Interviewer: How does a nanobody grip a largely helical patch that mixes greasy side chains with charged arginines? Our target is an anti-sigma factor antagonist from Pseudomonadota, and both chains are numbered sequentially.

Target: MMQVDVRDDAGIVLIEPTGDIDGKTAPDFQDQVLVRVQPGARIVLNLARVPFMSSAGLRSMLLIYREAKSRGAKVVLAQVNKDIRGSMSATGFLSFFVVCDSVQDGMREAGG

Starting nanobody: QVQLVESGGGSVQAGGSLRLSCAASGYISDFDMVGWFRQAPGKEREGVAALFTIVDLTYYADSVKGRFTVSLDNAKNTVYLQMNSLKPEDTALYYCAAEKELGLNPLLPANYDYWGQGTQVTVSA

The predicted pose of the binder on its target:
């Protein structure tokens, strides 16, 4: 089971999924993020509560990146664990995103 | 059922160039990965070049880096492999392959379910 919490904070959308992002959960995760990827949107995606991301989850991240680039939106990642970071690095995805160690840093980055 | 058809193979002298094409009967964009593979007589099929269709990200075997370029033309529904500075050791049957699921190793043949029949490339010394 995966939950996605969303709140607006000072013009920045904070999106906080909880749980694994795999073949069963990735479609819902993807849809909930993409609905917020509006022209010029500023988004922090906090992955602190995501222990595992499968190839389906990584695919969702690519679609999110592509849509954000297309619409001039900015998606900053925060608190990406070592295993997920390793998978993103191995595929070359990591360079597509700004990755911050804290939500606070992510909020500053998305706002700037 | 998607069919993949390669073309553009042939004979060329070392140092020459060829461009391979892979046409699909369905949409190439329906696949997450597309790759080029090759098999020389008596050898195992090996990955040459691959790309993700979602983003601009490409992968190359070390033996072809700097010489080969894989690209996708969505408007023509075609994947290309530009092969420059060809060497005799590039001689092989070249296959286009595609896969609906994104994999972490796009140069691994086992990750691909859809295959063309192949086009021969022969490079003379």

Designer: In principle, by covering the nonpolar surface without burying unpaired charges. Every structure and binding outcome here is predicted by a model, not measured. Each trial changes the parent, the best design so far.

Interviewer: What does G103S in CDR3 do?

Designer: It is computed to be favorable and joins the parent. Neither glycine nor serine keeps steady contact with the target, so the contacts don't explain the gain. Serine may restrain the loop.

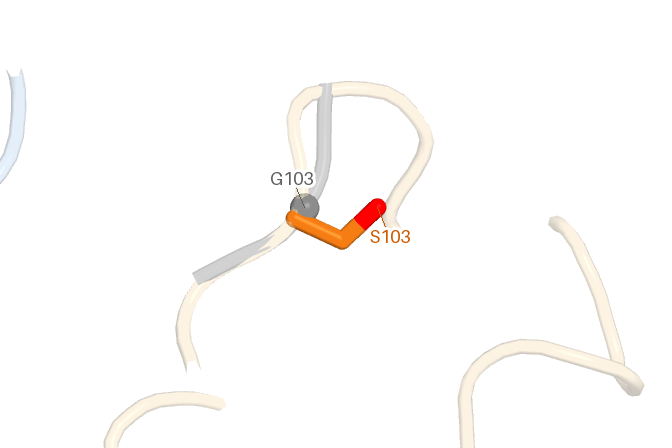
G103S, with no target residue close enough to draw; close-ups show old side chains in gray, new in orange and target residues in blue. Dashes in these pictures mark polar contacts in a single prediction; the text goes by what most predictions agree on, which may be fewer bonds.

Interviewer: And I54E in CDR2?

Designer: It is predicted to destabilize the complex greatly. Binder Ile54 nestles against target Arg59, Leu62, Leu63 and Arg66, and its backbone hydrogen-bonds to Arg66. The glutamate variant has no reliable placement. Despite the arginines, the leucines probably make this a poor home for charge.

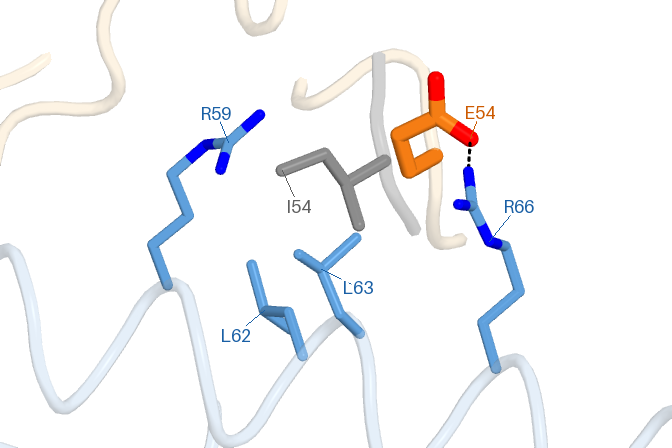
I54E with target Arg59, Leu62, Leu63 and Arg66.

Interviewer: How does L57K fare?

Designer: It is inferior by the score. Binder Leu57, in CDR2, covers target Gly92, Phe93 and Phe96. Lysine loses Phe93, and binder Phe52 loses target Leu62. A slender, charged chain likely covers aromatic rings less well.

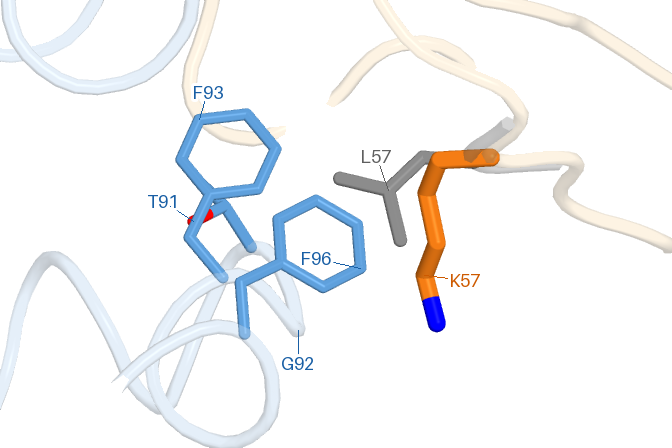
L57K with target Gly92, Phe93 and Phe96.

Interviewer: What about Y59K, also in CDR2?

Designer: That mutation is predicted to stabilize the complex and is kept. Binder Tyr59 rests on target Thr91 and hydrogen-bonds to its backbone, whereas lysine bonds to the backbone of target Ala90. Binder Leu102 gains a backbone hydrogen bond to target Ser55, though binder Phe52 loses target Leu62. The new bonding may outweigh the lost packing.

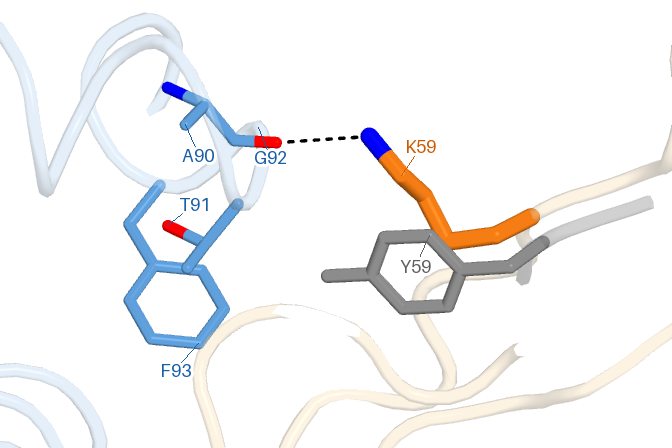
Y59K with target Ala90 and Thr91.

Interviewer: What happens with F52N?

Designer: It is computed to be highly unfavorable. Binder Phe52, in CDR2, lies against target Phe93, while asparagine only grazes that ring and target Leu62. Binder Leu102 also loses its bond to target Ser55. A small amide apparently cannot replace the broad nonpolar face.

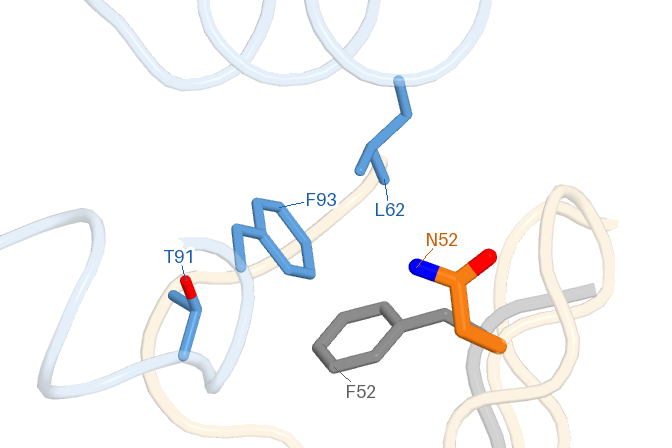
F52N with target Leu62 and Phe93.

Interviewer: And I54M?

Designer: By the score, it is inferior. Methionine reaches the same four target residues as isoleucine, but the backbone hydrogen bond to target Arg66 disappears. Isoleucine's stiffer, branched shape may hold the loop in place for that bond.

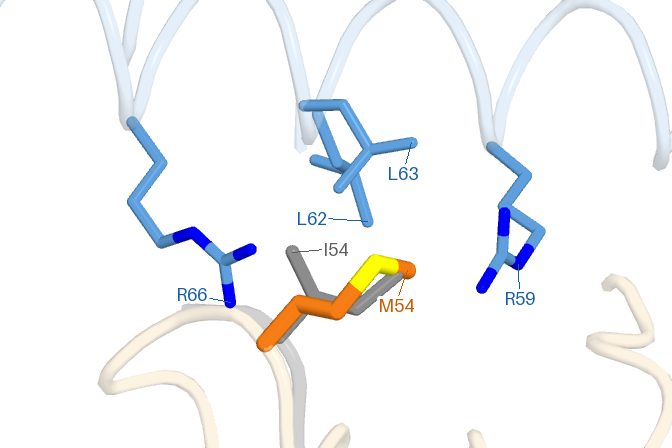
I54M with target Arg59, Leu62, Leu63 and Arg66.

Interviewer: What does L102M do in CDR3?

Designer: It is computed to be neutral, so leucine stays. Methionine retains the backbone bond to target Ser55 and contact with target Arg59, trading target Phe93 for packing against Ser55 and Leu58. The two nonpolar arrangements seem comparable.

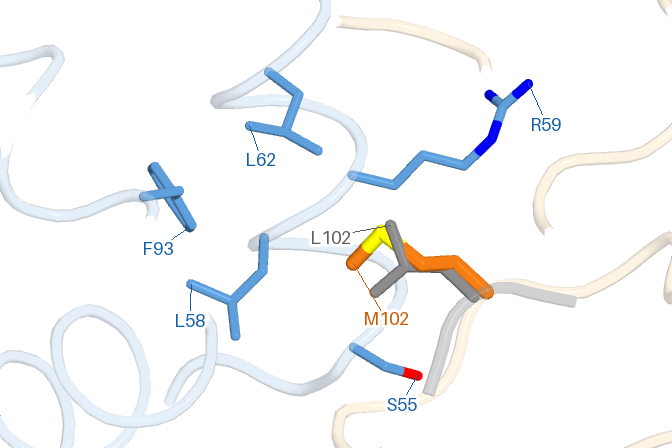
L102M with target Ser55, Leu58, Arg59 and Phe93.

Interviewer: And D32L in CDR1?

Designer: The complex is predicted to be strongly destabilized. Binder Asp32 sits against target Arg59 and forms a salt bridge with it. Leucine cannot pair with that charge, which may be why the model finds no dependable arrangement.

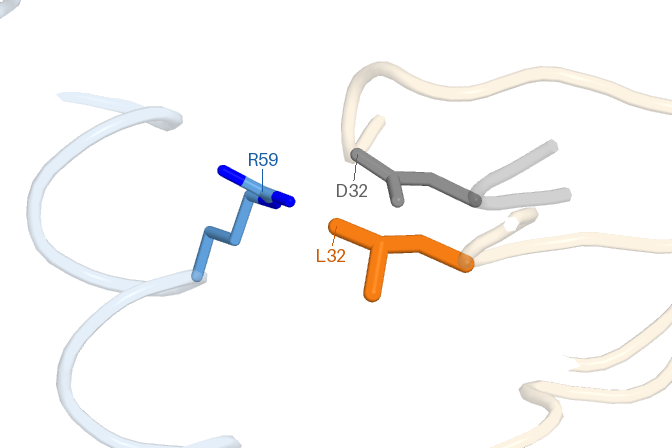
D32L with target Arg59.

Interviewer: What about nearby D30S?

Designer: The score is essentially unchanged, and the parent stands. Neither aspartate nor serine consistently touches the target here, so this charge seems dispensable.

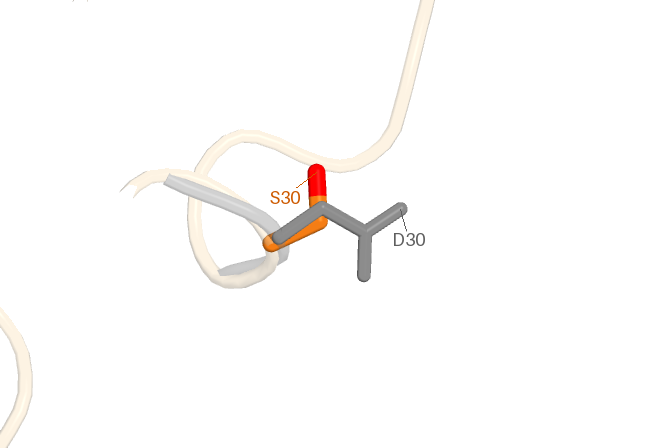
D30S, with no target residue close enough to draw.

Interviewer: How does V55I in CDR2 come out?

Designer: It is computed to be unfavorable. Valine and isoleucine both meet target Leu62, Tyr65 and Phe96, but binder Lys59 loses its bond to target Ala90. The extra carbon may nudge the loop out of position.

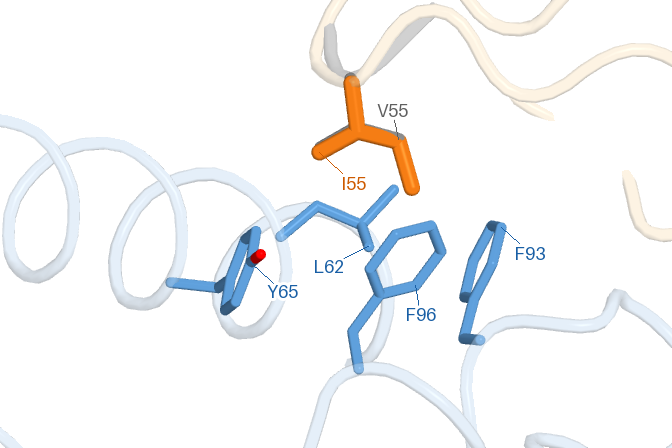
V55I with target Leu62, Tyr65 and Phe96.

Interviewer: And I54D?

Designer: It is far inferior by the score. Isoleucine's fit among the target's leucines and arginines gives way to an uncertain binding mode. As with glutamate, burying a carboxylate probably costs too much.

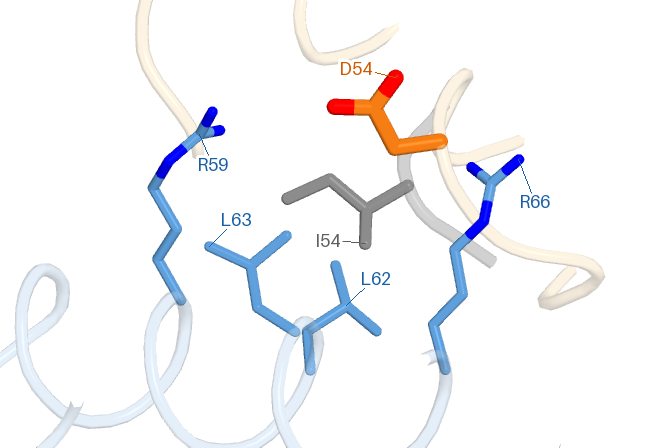
I54D with target Arg59, Leu62, Leu63 and Arg66.

Interviewer: What does T58P do in CDR2?

Designer: Proline is predicted to stabilize the complex and is carried forward. Neither residue has lasting target contact, but neighboring binder Lys59 switches its hydrogen bond from the backbone of target Ala90 to that of Thr91. Proline's ring may fix the binder's backbone in a useful shape.

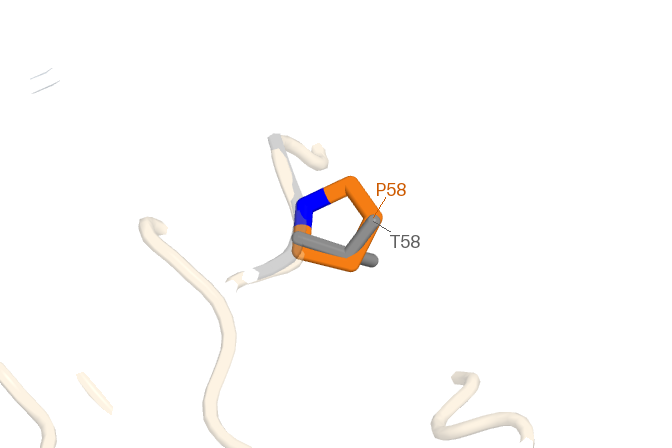
T58P, with no target residue close enough to draw.

Interviewer: What about L57D?

Designer: That is computed to be very unfavorable. Of leucine's three target partners, aspartate keeps only Phe96, losing Gly92 and Phe93. It is short and charged, and both traits probably hurt beside aromatic rings.

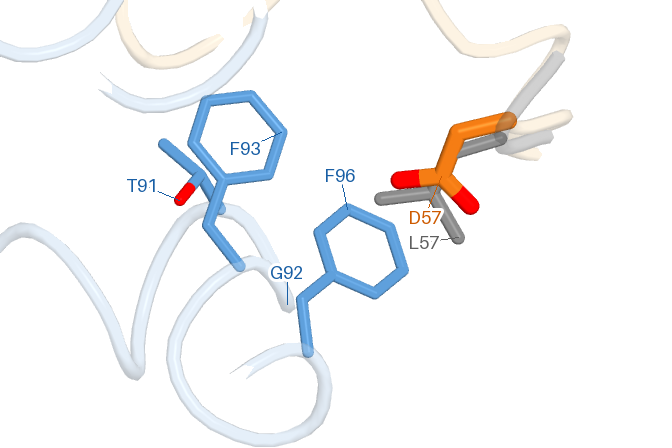
L57D with target Gly92, Phe93 and Phe96.

Interviewer: And L102K?

Designer: Lysine is predicted to destabilize the complex severely. Leucine touches target Arg59 and Phe93 and bonds through its backbone to target Ser55, while the variant cannot be placed with confidence. Since methionine is tolerated, positive charge near Arg59 is the likely problem.

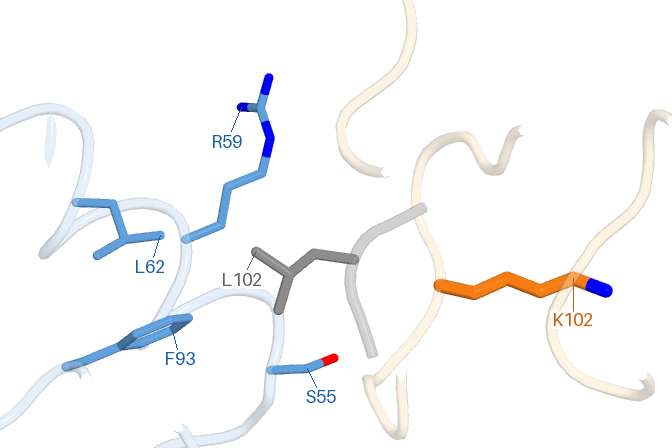
L102K overlaid on the parent's pose, with target Ser55, Arg59 and Phe93.

Interviewer: How does I54N fare?

Designer: By the score, it is greatly inferior. No trustworthy structure emerges to replace isoleucine's contacts. Asparagine is uncharged, so polarity alone seems enough to upset the fit against target Leu62 and Leu63.

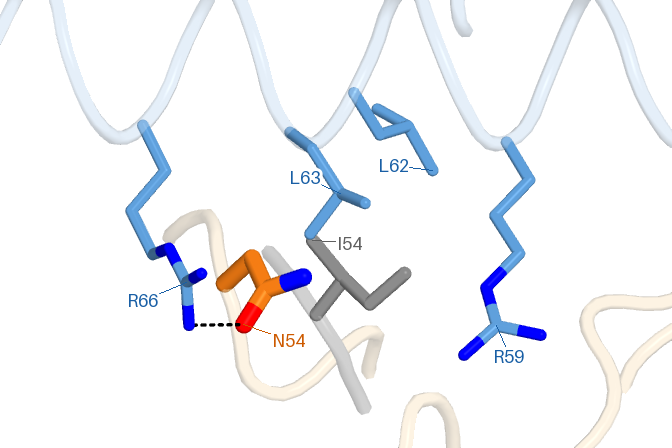
I54N with target Arg59, Leu62, Leu63 and Arg66.

Interviewer: And L57V?

Designer: It is computed to be strongly unfavorable. Valine keeps target Phe96 but loses Gly92 and Phe93, and binder Lys59 loses its bond to target Thr91. Reach appears to matter, since the longer lysine gives up less than valine or aspartate.

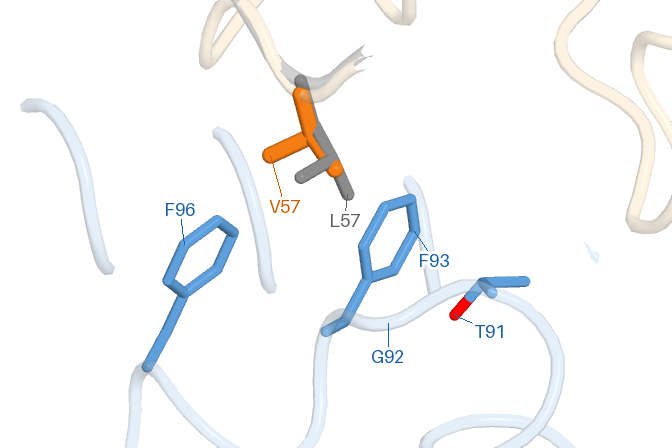
L57V with target Gly92, Phe93 and Phe96.

Interviewer: What happens with L104R in CDR3?

Designer: A large destabilization of the complex is predicted. Leucine leans on target Thr91, and arginine keeps that contact while adding target Ser87. The contacts don't explain the loss, though partly burying an unpaired charge could.

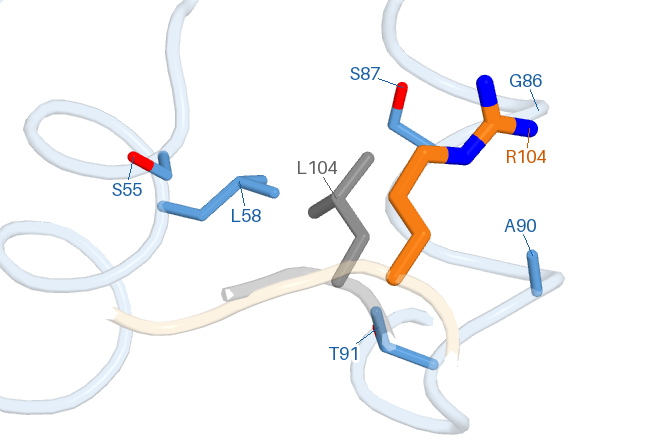
L104R with target Ser87 and Thr91.

Interviewer: And D32K?

Designer: It is far inferior by the score. Aspartate's salt bridge to target Arg59 becomes impossible, and the binding mode is unresolved. Like charges may repel, but leucine also fares badly, so losing the pairing may suffice.

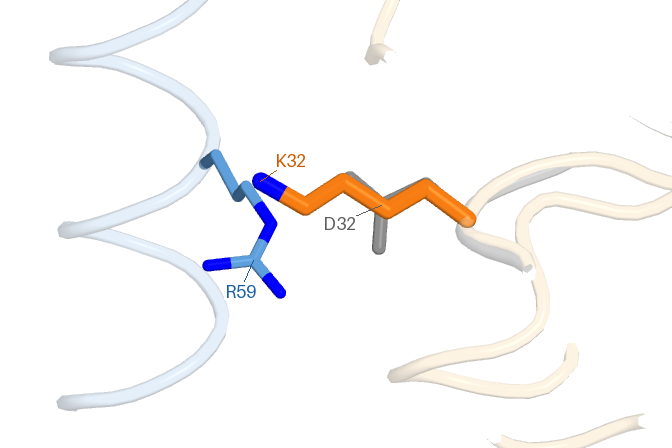
D32K overlaid on the parent's pose, with target Arg59.

Interviewer: Which design is best overall?

Designer: The one combining G103S, Y59K and T58P. It is far superior to the start by the score, and its interface is predicted with confidence.

Final nanobody: QVQLVESGGGSVQAGGSLRLSCAASGYISDFDMVGWFRQAPGKEREGVAALFTIVDLPKYADSVKGRFTVSLDNAKNTVYLQMNSLKPEDTALYYCAAEKELSLNPLLPANYDYWGQGTQVTVSA

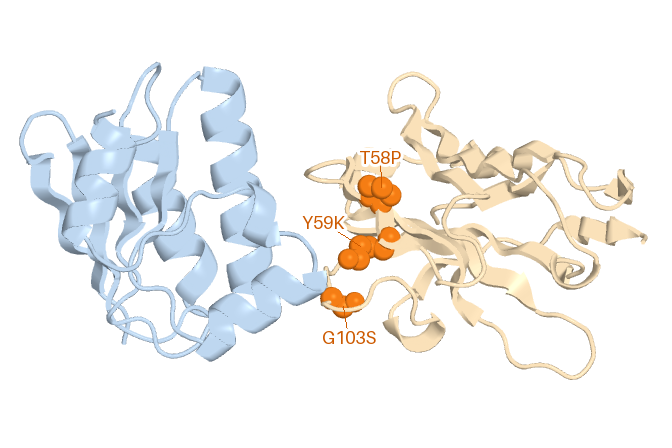
The whole final complex, target in pale blue and binder in pale orange, with side chains that differ from the start as orange spheres.

Interviewer: What does this target want from a binder?

Designer: The predictions favor a closely fitted nonpolar core, mostly from CDR2. That means binder Phe52 against target Thr91 and Phe93, branched Ile54 against target Arg59, Leu62, Leu63 and Arg66, compact Val55 against target Leu62, Tyr65 and Phe96, and Leu57 spanning target Gly92, Phe93 and Phe96. In CDR3, they favor leucine or methionine at 102 and leucine over arginine at 104.

They also favor specific polar partners: binder Asp32 for target Arg59, and binder Lys59 for the target's Thr91 backbone. Binder Pro58 and Ser103 help without steady contact, perhaps by shaping the loops. Avoid removing the acid at binder position 32, putting polar or charged groups into the nonpolar contacts, enlarging Val55 or shortening Leu57.